# Designing a minibinder against a YCII-related domain-containing protein

The starting design is a helical minibinder of 86 residues, and its target is a YCII-related domain-containing protein.

Target sequence: MRYLLMIYNCERAEPSDPGFAEALARVNAFADELRRRAVLVAGDPVQDVHTATTVAVRDGRTLITDGPFVETHEHLGGYYVLDCRDLDEALELAARCPLAETGTIEVRPLAHVPGVDHSPAGAV

Starting binder: SREEQERLLDELEELRRRFKRSRDDEEKAEIRTEIGVVMAKLVPGPTLFHAAMAFANAPTAEAMVEWLKRYLRQNGYDDLLRRLEQ

A model of the two together, with the target as the first chain:
């Protein structure tokens, strides 16, 4: 079953920061776990919230507004899509993610849509 | 600077050779982390999540280098890409 992991308040890290290599090592260990379980479908970081644009269509008119739909202190930093056995596995992996220590991860099951290809987004 | 980039590209080439020679999974993981550090120094920006995606999708040094080439191409780092491909 597929789960969306929304990661909020991702802190930026610079190579010059103390502990940067250790942070990368922890992220690498997490990536090894995802690979070992063969659960990673997709994931990407997103740009800062000030780059967001909101679009709505009302009575055939397109309304475009700068910024996110909801103004809040909690900003989306990125996402994963994981194909897990169940919610317990998705929660275990979310808790193991180093990004959960500096931010917060919301886990939400994806709906299965009949006739839609749910194959993994591109490979590197 | 260009001199710093050349040093980083040389370091990357040495890390690729070390990875290829290694038969130890823990050593390979350490080398991938070191490659991630070099890549983060070559390309500025929010690098930790980029590294997370590179590590997840590119388990070998060669796969990480291919990910880097794609990133450089997509983001207009043509001069650095050319030098990496040499």
């Amino acid at each position: 079953m597929r789960y969306l992991l929304m990661i909020y308040n991702c802190e930026r890290a610079e190579p010059s920061d103390p502990g940067f290599a250790e942070a990368l090592a922890r992220v690498n260990a997490f990536a090894d776990e995802l690979r070992r379980r063969a659960v990673l479908v997709a994931g990407d970081p997103v740009q800062d919230v000030h780059t967001a644009t909101t679009v709505a269509v009302r009575d055939g008119r397109t309304l475009i507004t700068d910024g996110p739909f909801v103004e809040t202190h909690e900003h989306l930093g990125g996402y994963y899509v994981l194909d897990c056995r169940d919610l317990d596995e998705a929660l275990e992996l979310a808790a193991r993610c180093p990004l959960a220590e500096t931010g917060t991860i919301e886990v939400r099951p994806l709906a299965h849509v009949p006739g839609v290809d749910h194959s993994p987004a591109g490979a590197v | 600077s260009r001199e710093e980039q050349e040093r980083l590209l040389d370091e990357l080439e040495e890390l690729r050779r070390r990875f290829k020679r290694s038969r130890d999974d823990e050593e390979k993981a350490e080398i991938r982390t070191e490659i991630g550090v070099v890549m983060a120094k070559l390309v500025p920006g929010p690098t930790l999540f980029h590294a997370a995606m590179a590590f997840a999708n590119a388990p070998t040094a060669e796969a990480m280098v291919e990910w880097l080439k794609r990133y450089l191409r997509q983001n207009g780092y043509d001069d650095l890409l050319r030098r990496l491909e040499q």

All structures and changes in binding described here are computational predictions, with no measurement to confirm them.

Binder helix 2 lies along the target helix that runs from Phe20 to Arg35, offering Thr33, Val37 and Ala40 for packing and Arg32 for a salt bridge. Binder helix 3 meets the same helix through Leu48, Ala52 and Phe55, while its Phe49, His50 and Met53 reach the target's strands. This design is the current lead at the outset. Below, residues belong to the binder unless marked as the target's.

1. Lys41→Met + Leu48→Val + Ala52→Leu + Phe55→Arg ranks far lower than the current lead. The mutant cannot be placed reliably on the target, so only the old contacts offer clues. Phe55 lies against target Leu24, Val27 and Asn28, a largely nonpolar patch that probably suits a charged arginine poorly, though any of the four mutations could contribute.

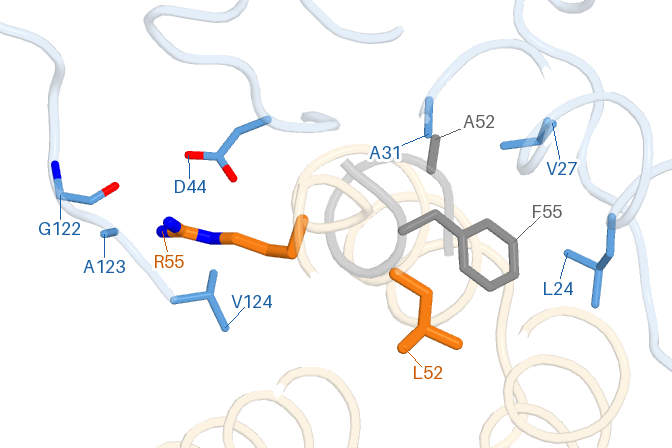
Phe55→Arg and Ala52→Leu laid onto the earlier pose near target Leu24, Val27 and Ala31, with old side chains gray, new ones orange and target residues blue. These views use one predicted model apiece and draw its polar contacts as dashes; only those that persist from model to model count as bonds in the text.

2. Arg32→Ser + Pro46→Glu + Phe49→Arg + Arg70→Tyr is computed to be strongly unfavorable, and yields no trustworthy complex. In the current lead, Phe49 sits among target Ile7, Cys10, Pro45, Gly78 and Leu99, where burying a charge is likely to be costly. Serine also cannot replace the salt bridge from Arg32 to target Asp32.

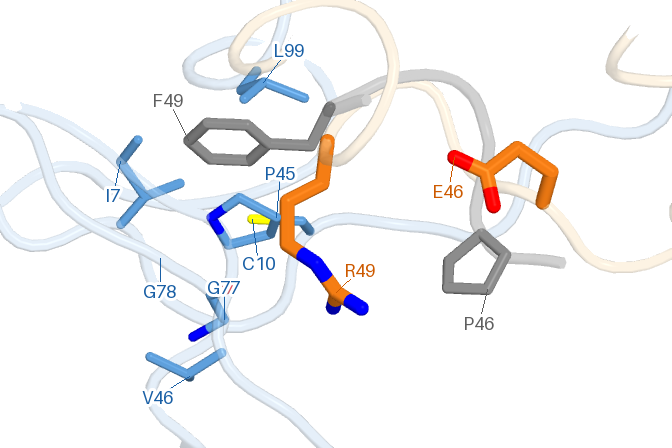
Phe49→Arg and Pro46→Glu, with target Ile7, Cys10, Pro45 and Leu99.

3. Thr47→Val + Leu48→Ala + Ala51→Met ranks about level with the current lead and is not kept. Valine gives up Thr47's hydrogen bond to the backbone of target Ala13, Ala48 only grazes target Ala13 and Phe20, and Met51 finds no lasting partner. This suggests that the original contacts at 47 and 48 are dispensable.

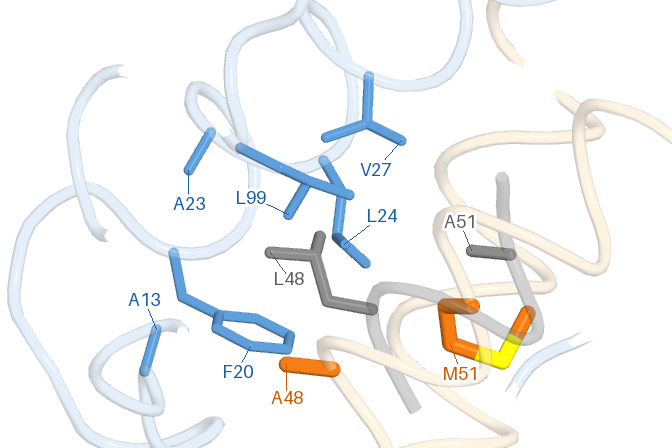
Leu48→Ala and Ala51→Met, with target Ala13, Phe20 and Leu24.

4. Val37→Phe + Gly45→His comes out far behind in the prediction, with no dependable binding mode. Val37 fits against target Phe20, Ala21 and Leu24, where a ring may be too bulky. Gly45 has no regular target contact, but its loop may need glycine's backbone freedom.

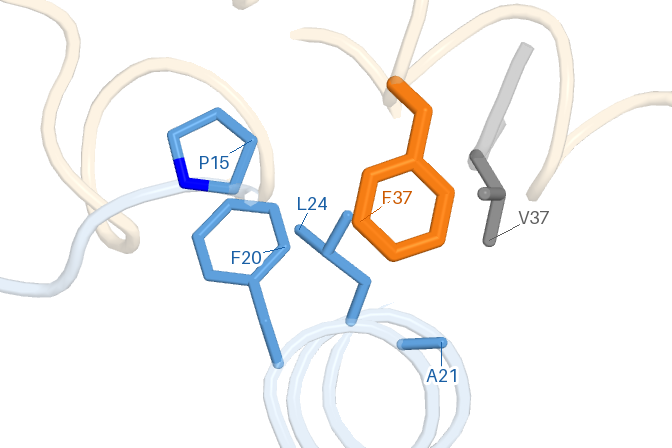
Val37→Phe, with target Phe20, Ala21 and Leu24.

5. His50→Phe + Met53→Phe + Ala56→Glu ranks much lower, and its placement is uncertain. Ala56 sits just within reach of target Ala31, Arg35 and Leu40, so glutamate might force a charge into a cramped space. A rigid phenyl ring may also fit poorly where flexible Met53 follows target Gly43, Asp44 and Pro45.

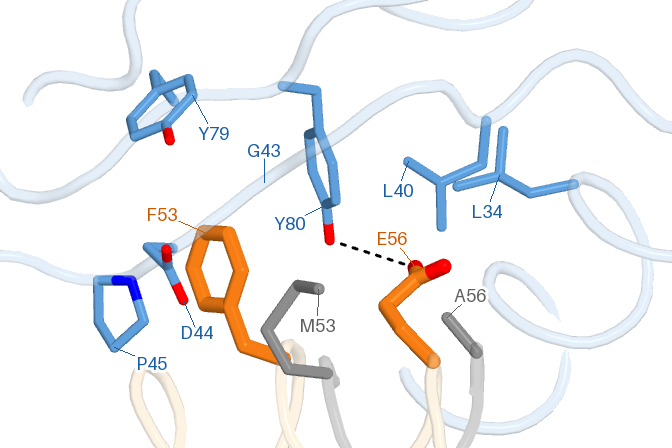
Met53→Phe and Ala56→Glu, with target Leu40, Gly43, Asp44 and Pro45.

6. Pro46→Met + Ala52→Phe ranks higher and becomes the current lead. Whereas Ala52 reaches only target Val27, the ring also meets target Phe30, Ala31, Leu34, Leu40 and Tyr80, the last of which Met53 no longer contacts. Met46 has no steady partner. Filling a hydrophobic hollow between helix and sheet is therefore the likelier explanation, although neither mutation is tested alone.

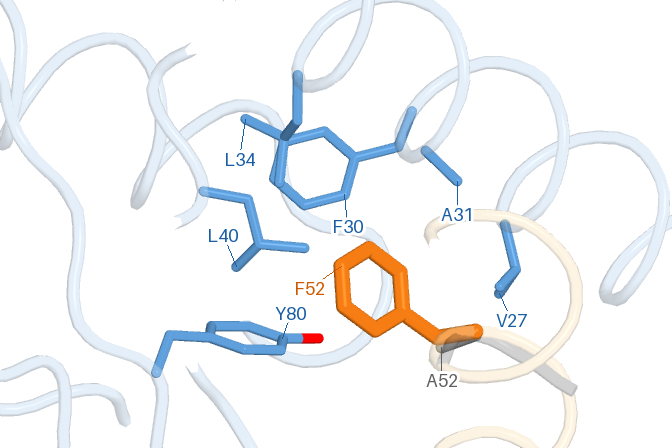
Ala52→Phe, with target Val27, Phe30, Ala31, Leu34, Leu40 and Tyr80.

7. Lys41→Arg + Leu48→Gln + Phe55→His + Arg70→Val falls far behind the new current lead in the prediction. No reliable structure emerges. Leu48 and Phe55 both cover target Leu24, and making them more polar together plausibly undermines packing along that helix.

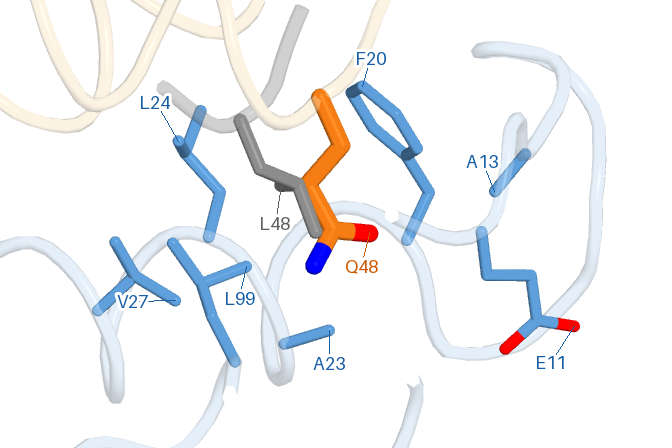
Leu48→Gln, with target Ala13, Ala23 and Leu24.

8. Arg32→Asn + Thr33→Trp + Ala40→Ile is computed to be highly unfavorable, leaving the bound arrangement unresolved. In the current lead, Arg32 and Thr33 both hydrogen-bond to target Asn28, and Ala40 rests on target Phe20. Larger residues at 33 and 40 could wedge the helices apart, while neutral asparagine cannot form the salt bridge to target Asp32.

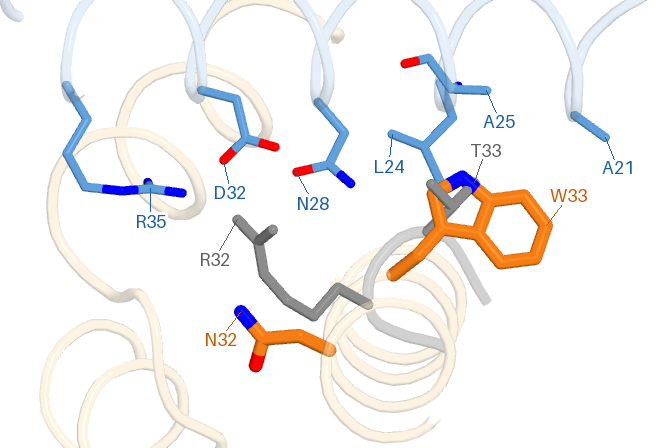
Thr33→Trp and Arg32→Asn, with target Leu24, Ala25, Asn28 and Asp32.

9. Lys41→Gln + Leu48→Met comes out about even in the prediction, so the current lead stays. Gln41 still lies against target Pro15, suggesting that this contact needs no positive charge. Met48 keeps target Ala23 and Leu24 and trades target Ala13 for Phe20, one nonpolar contact for another.

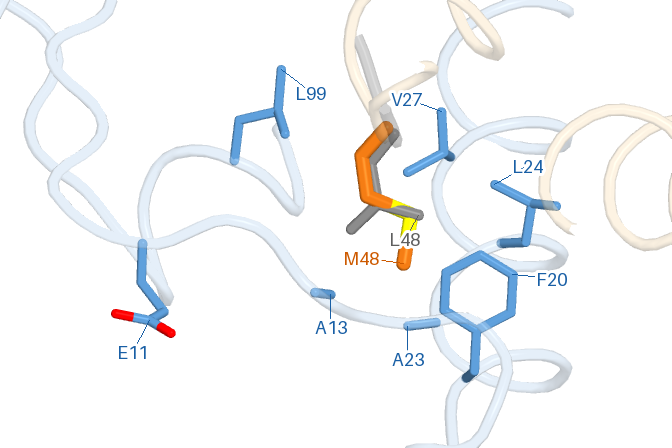
Leu48→Met, with target Ala13, Phe20, Ala23 and Leu24.

10. Leu48→Gln + Ala58→Glu ranks lower. Gln48 touches target Ala13 and Phe20 but leaves target Ala23 and Leu24, and Glu58 only brushes target Arg35, forming no salt bridge. Helix 2 also loses Ala29's backbone hydrogen bond to target Asn28 and Val37's contact with target Leu24. Despite some new packing elsewhere, the binder seems less well seated.

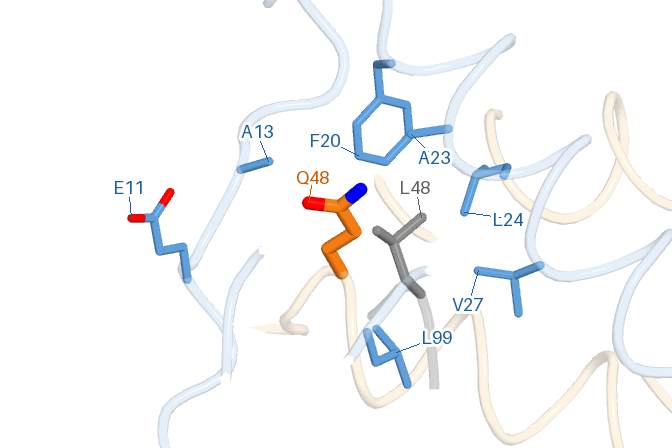
Leu48→Gln, with target Ala13, Phe20, Ala23 and Leu24.

11. With Thr33→Ile + Thr47→Asn + Leu80→Phe, the design ranks far lower. Isoleucine lacks the hydroxyl that bonds to target Asn28, and its packing shifts from target Leu24 toward Ala21. Ala29's bond to target Asn28 disappears too. Asn47 picks up target Arg12 and Phe80 stays off the interface, so the lost hydrogen bonds are the most visible suspect, though effects on the binder's own fold remain possible.

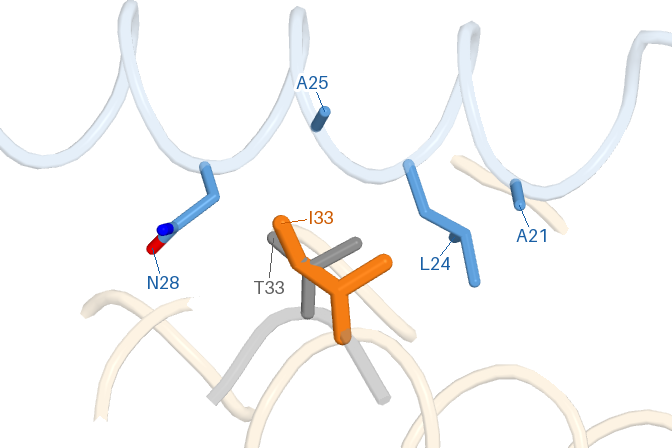
Thr33→Ile, with target Ala21, Leu24, Ala25 and Asn28.

12. Leu48→Phe + Arg70→Tyr is computed to be unfavorable. Phe48 adds target Phe20 and Leu99 to its contacts, while Tyr70 makes none that last. Nearby, Phe49 loses target Asp44 and Tyr79 and gains target Gly77, and Met53 gains target Asp44 and Pro45. The new ring may disturb its neighbor's fit: touching more of the target need not improve a design.

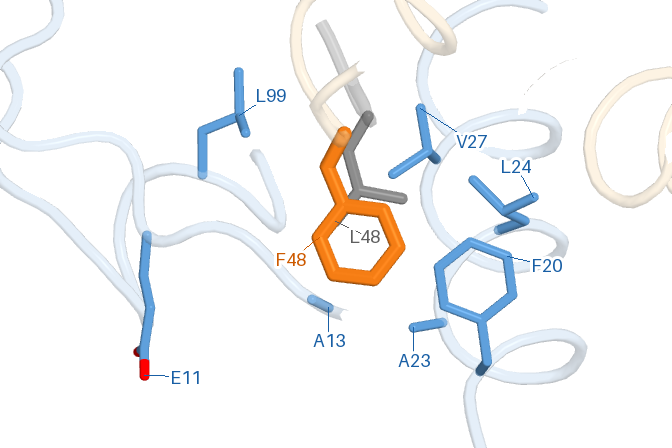
Leu48→Phe, with target Ala13, Phe20, Leu24 and Leu99.

13. Phe55→Glu + Pro59→Asp comes out far behind in the prediction, without a credible docked structure. Acidic residues might look attractive near target Arg35, which both original residues contact. However, Phe55 bonds to that arginine through its backbone, while its ring covers target Leu24 and Val27, a job that glutamate probably cannot do.

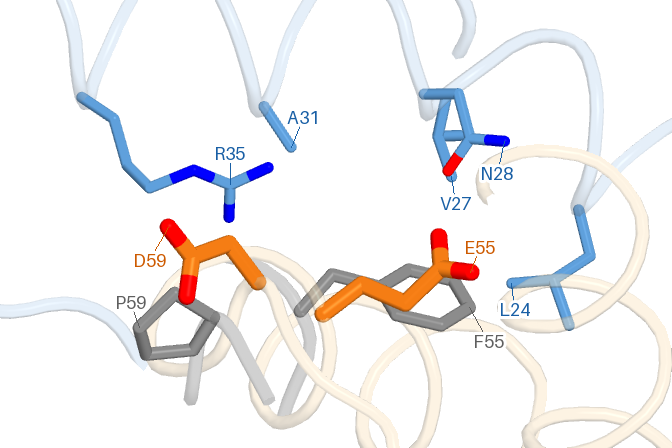
Phe55→Glu and Pro59→Asp, with target Leu24, Val27 and Arg35.

14. Leu48→Met + His50→Phe + Ala51→Val + Met53→His is computed to be favorable, and all four mutations enter the current lead. Val51 presses against target Leu24, which alanine hardly reaches. His53 contacts target Pro45 where Met53 met target Gly43, and Phe50 keeps its predecessor's contact with that proline. Met48 packs as it does in the neutral mutant 9, hinting that the gain comes from the other positions or from the combination.

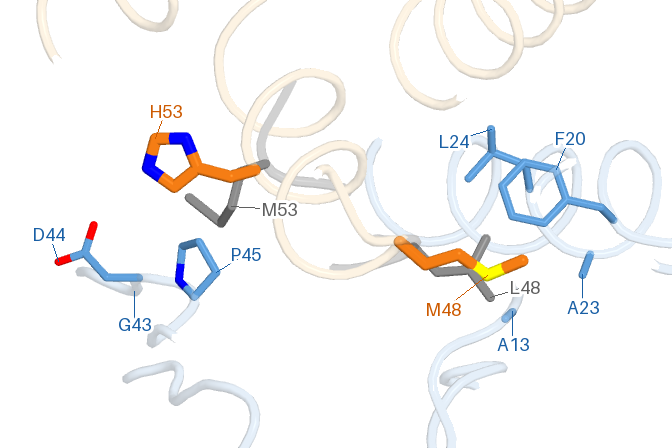
Leu48→Met and Met53→His, with target Phe20, Leu24, Gly43 and Pro45.

15. Asp25→Glu + Phe50→His + Ala58→Gly ranks far higher and is carried forward as the current lead. Contacts at the mutated sites do not explain this: Glu25 stays off the target, the restored His50 still meets target Pro45, and Gly58 only skims target Arg35. Elsewhere, Met46 and Met48 gain backbone-to-backbone hydrogen bonds with target Ala13 and Glu11, respectively, as Met48 moves off target Phe20 and Ala23. This pairing may underlie the gain, but it cannot be assigned to one mutation.

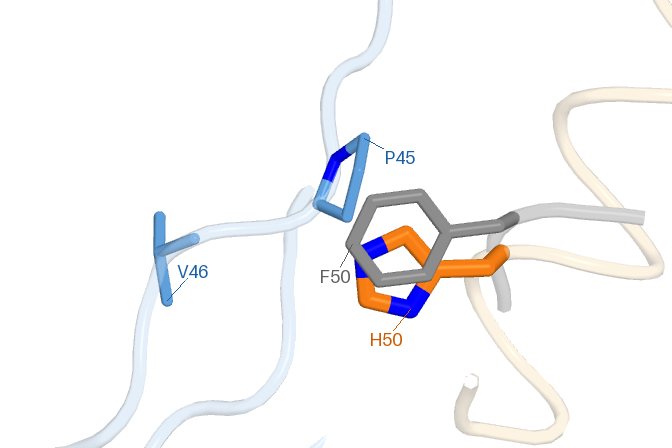
Phe50→His, with target Pro45 and Val46.

16. Phe52→Leu + Phe55→Tyr ranks far lower and is discarded. Leu52 occupies the same hollow but no longer reaches target Leu34, and Tyr55 shifts from target Leu24 toward Ala31. The backbone bonds to target Glu11 and Ala13 also vanish, so even conservative substitutions appear able to unsettle a distant part of the interface.

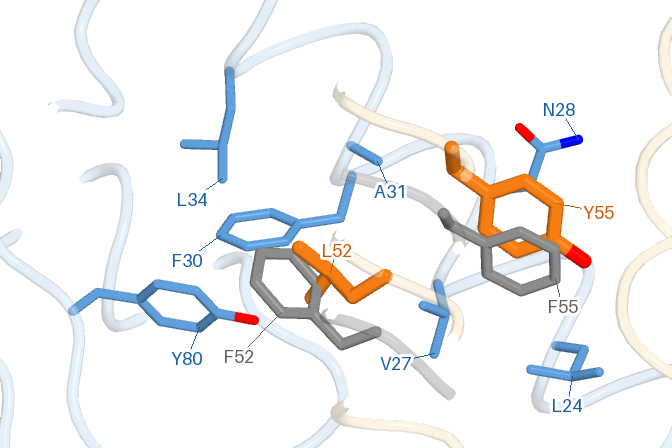
Phe52→Leu and Phe55→Tyr, with target Leu24, Val27, Ala31 and Leu34.

The best design overall is mutant 15, which ranks far higher than the start in the prediction. It carries Asp25→Glu + Pro46→Met + Leu48→Met + Ala51→Val + Ala52→Phe + Met53→His + Ala58→Gly, and its interface is modelled with confidence.

Final binder: SREEQERLLDELEELRRRFKRSRDEEEKAEIRTEIGVVMAKLVPGMTMFHVFHAFANGPTAEAMVEWLKRYLRQNGYDDLLRRLEQ

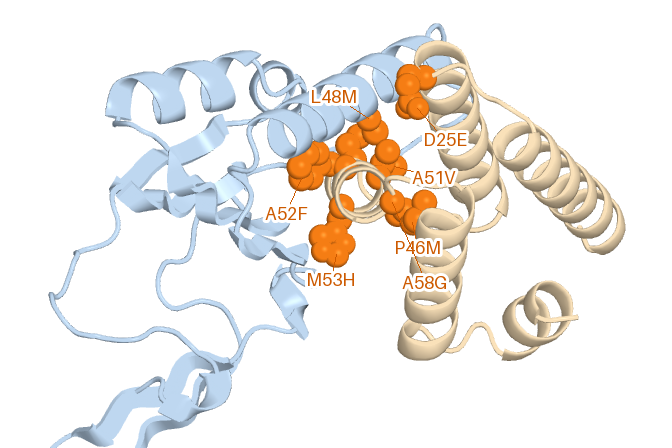
The final complex, with the target pale blue, the binder pale orange and side chains that differ from the start as orange spheres.

Against this target, the predictions favor an aromatic core on binder helix 3: Phe49 in the pocket by target Ile7 and Leu99, Phe52 reaching target Leu34 and Tyr80, and Phe55 over target Leu24 and Val27. Beside it, the best design has a compact, nonpolar Val51 and histidines at 50 and 53 against target Pro45, with His53 also hydrogen-bonding to target Asp44 and the backbone of target Gly43.

On helix 2, they favor keeping Val37 and Ala40 small, Thr33 bonded to target Asn28, and Arg32 paired with target Asp32. Backbone pairing with target Glu11 and Ala13 accompanies the largest predicted gain. Position 48 accepts leucine or methionine, and alanine in one combination, whereas mutants with glutamine, phenylalanine or valine there rank lower.

The changes to avoid are charges at 49 or 55, a smaller residue at 52, and added bulk where helix 2 meets the target. Each of these warnings is inferred from mutants carrying several mutations at once.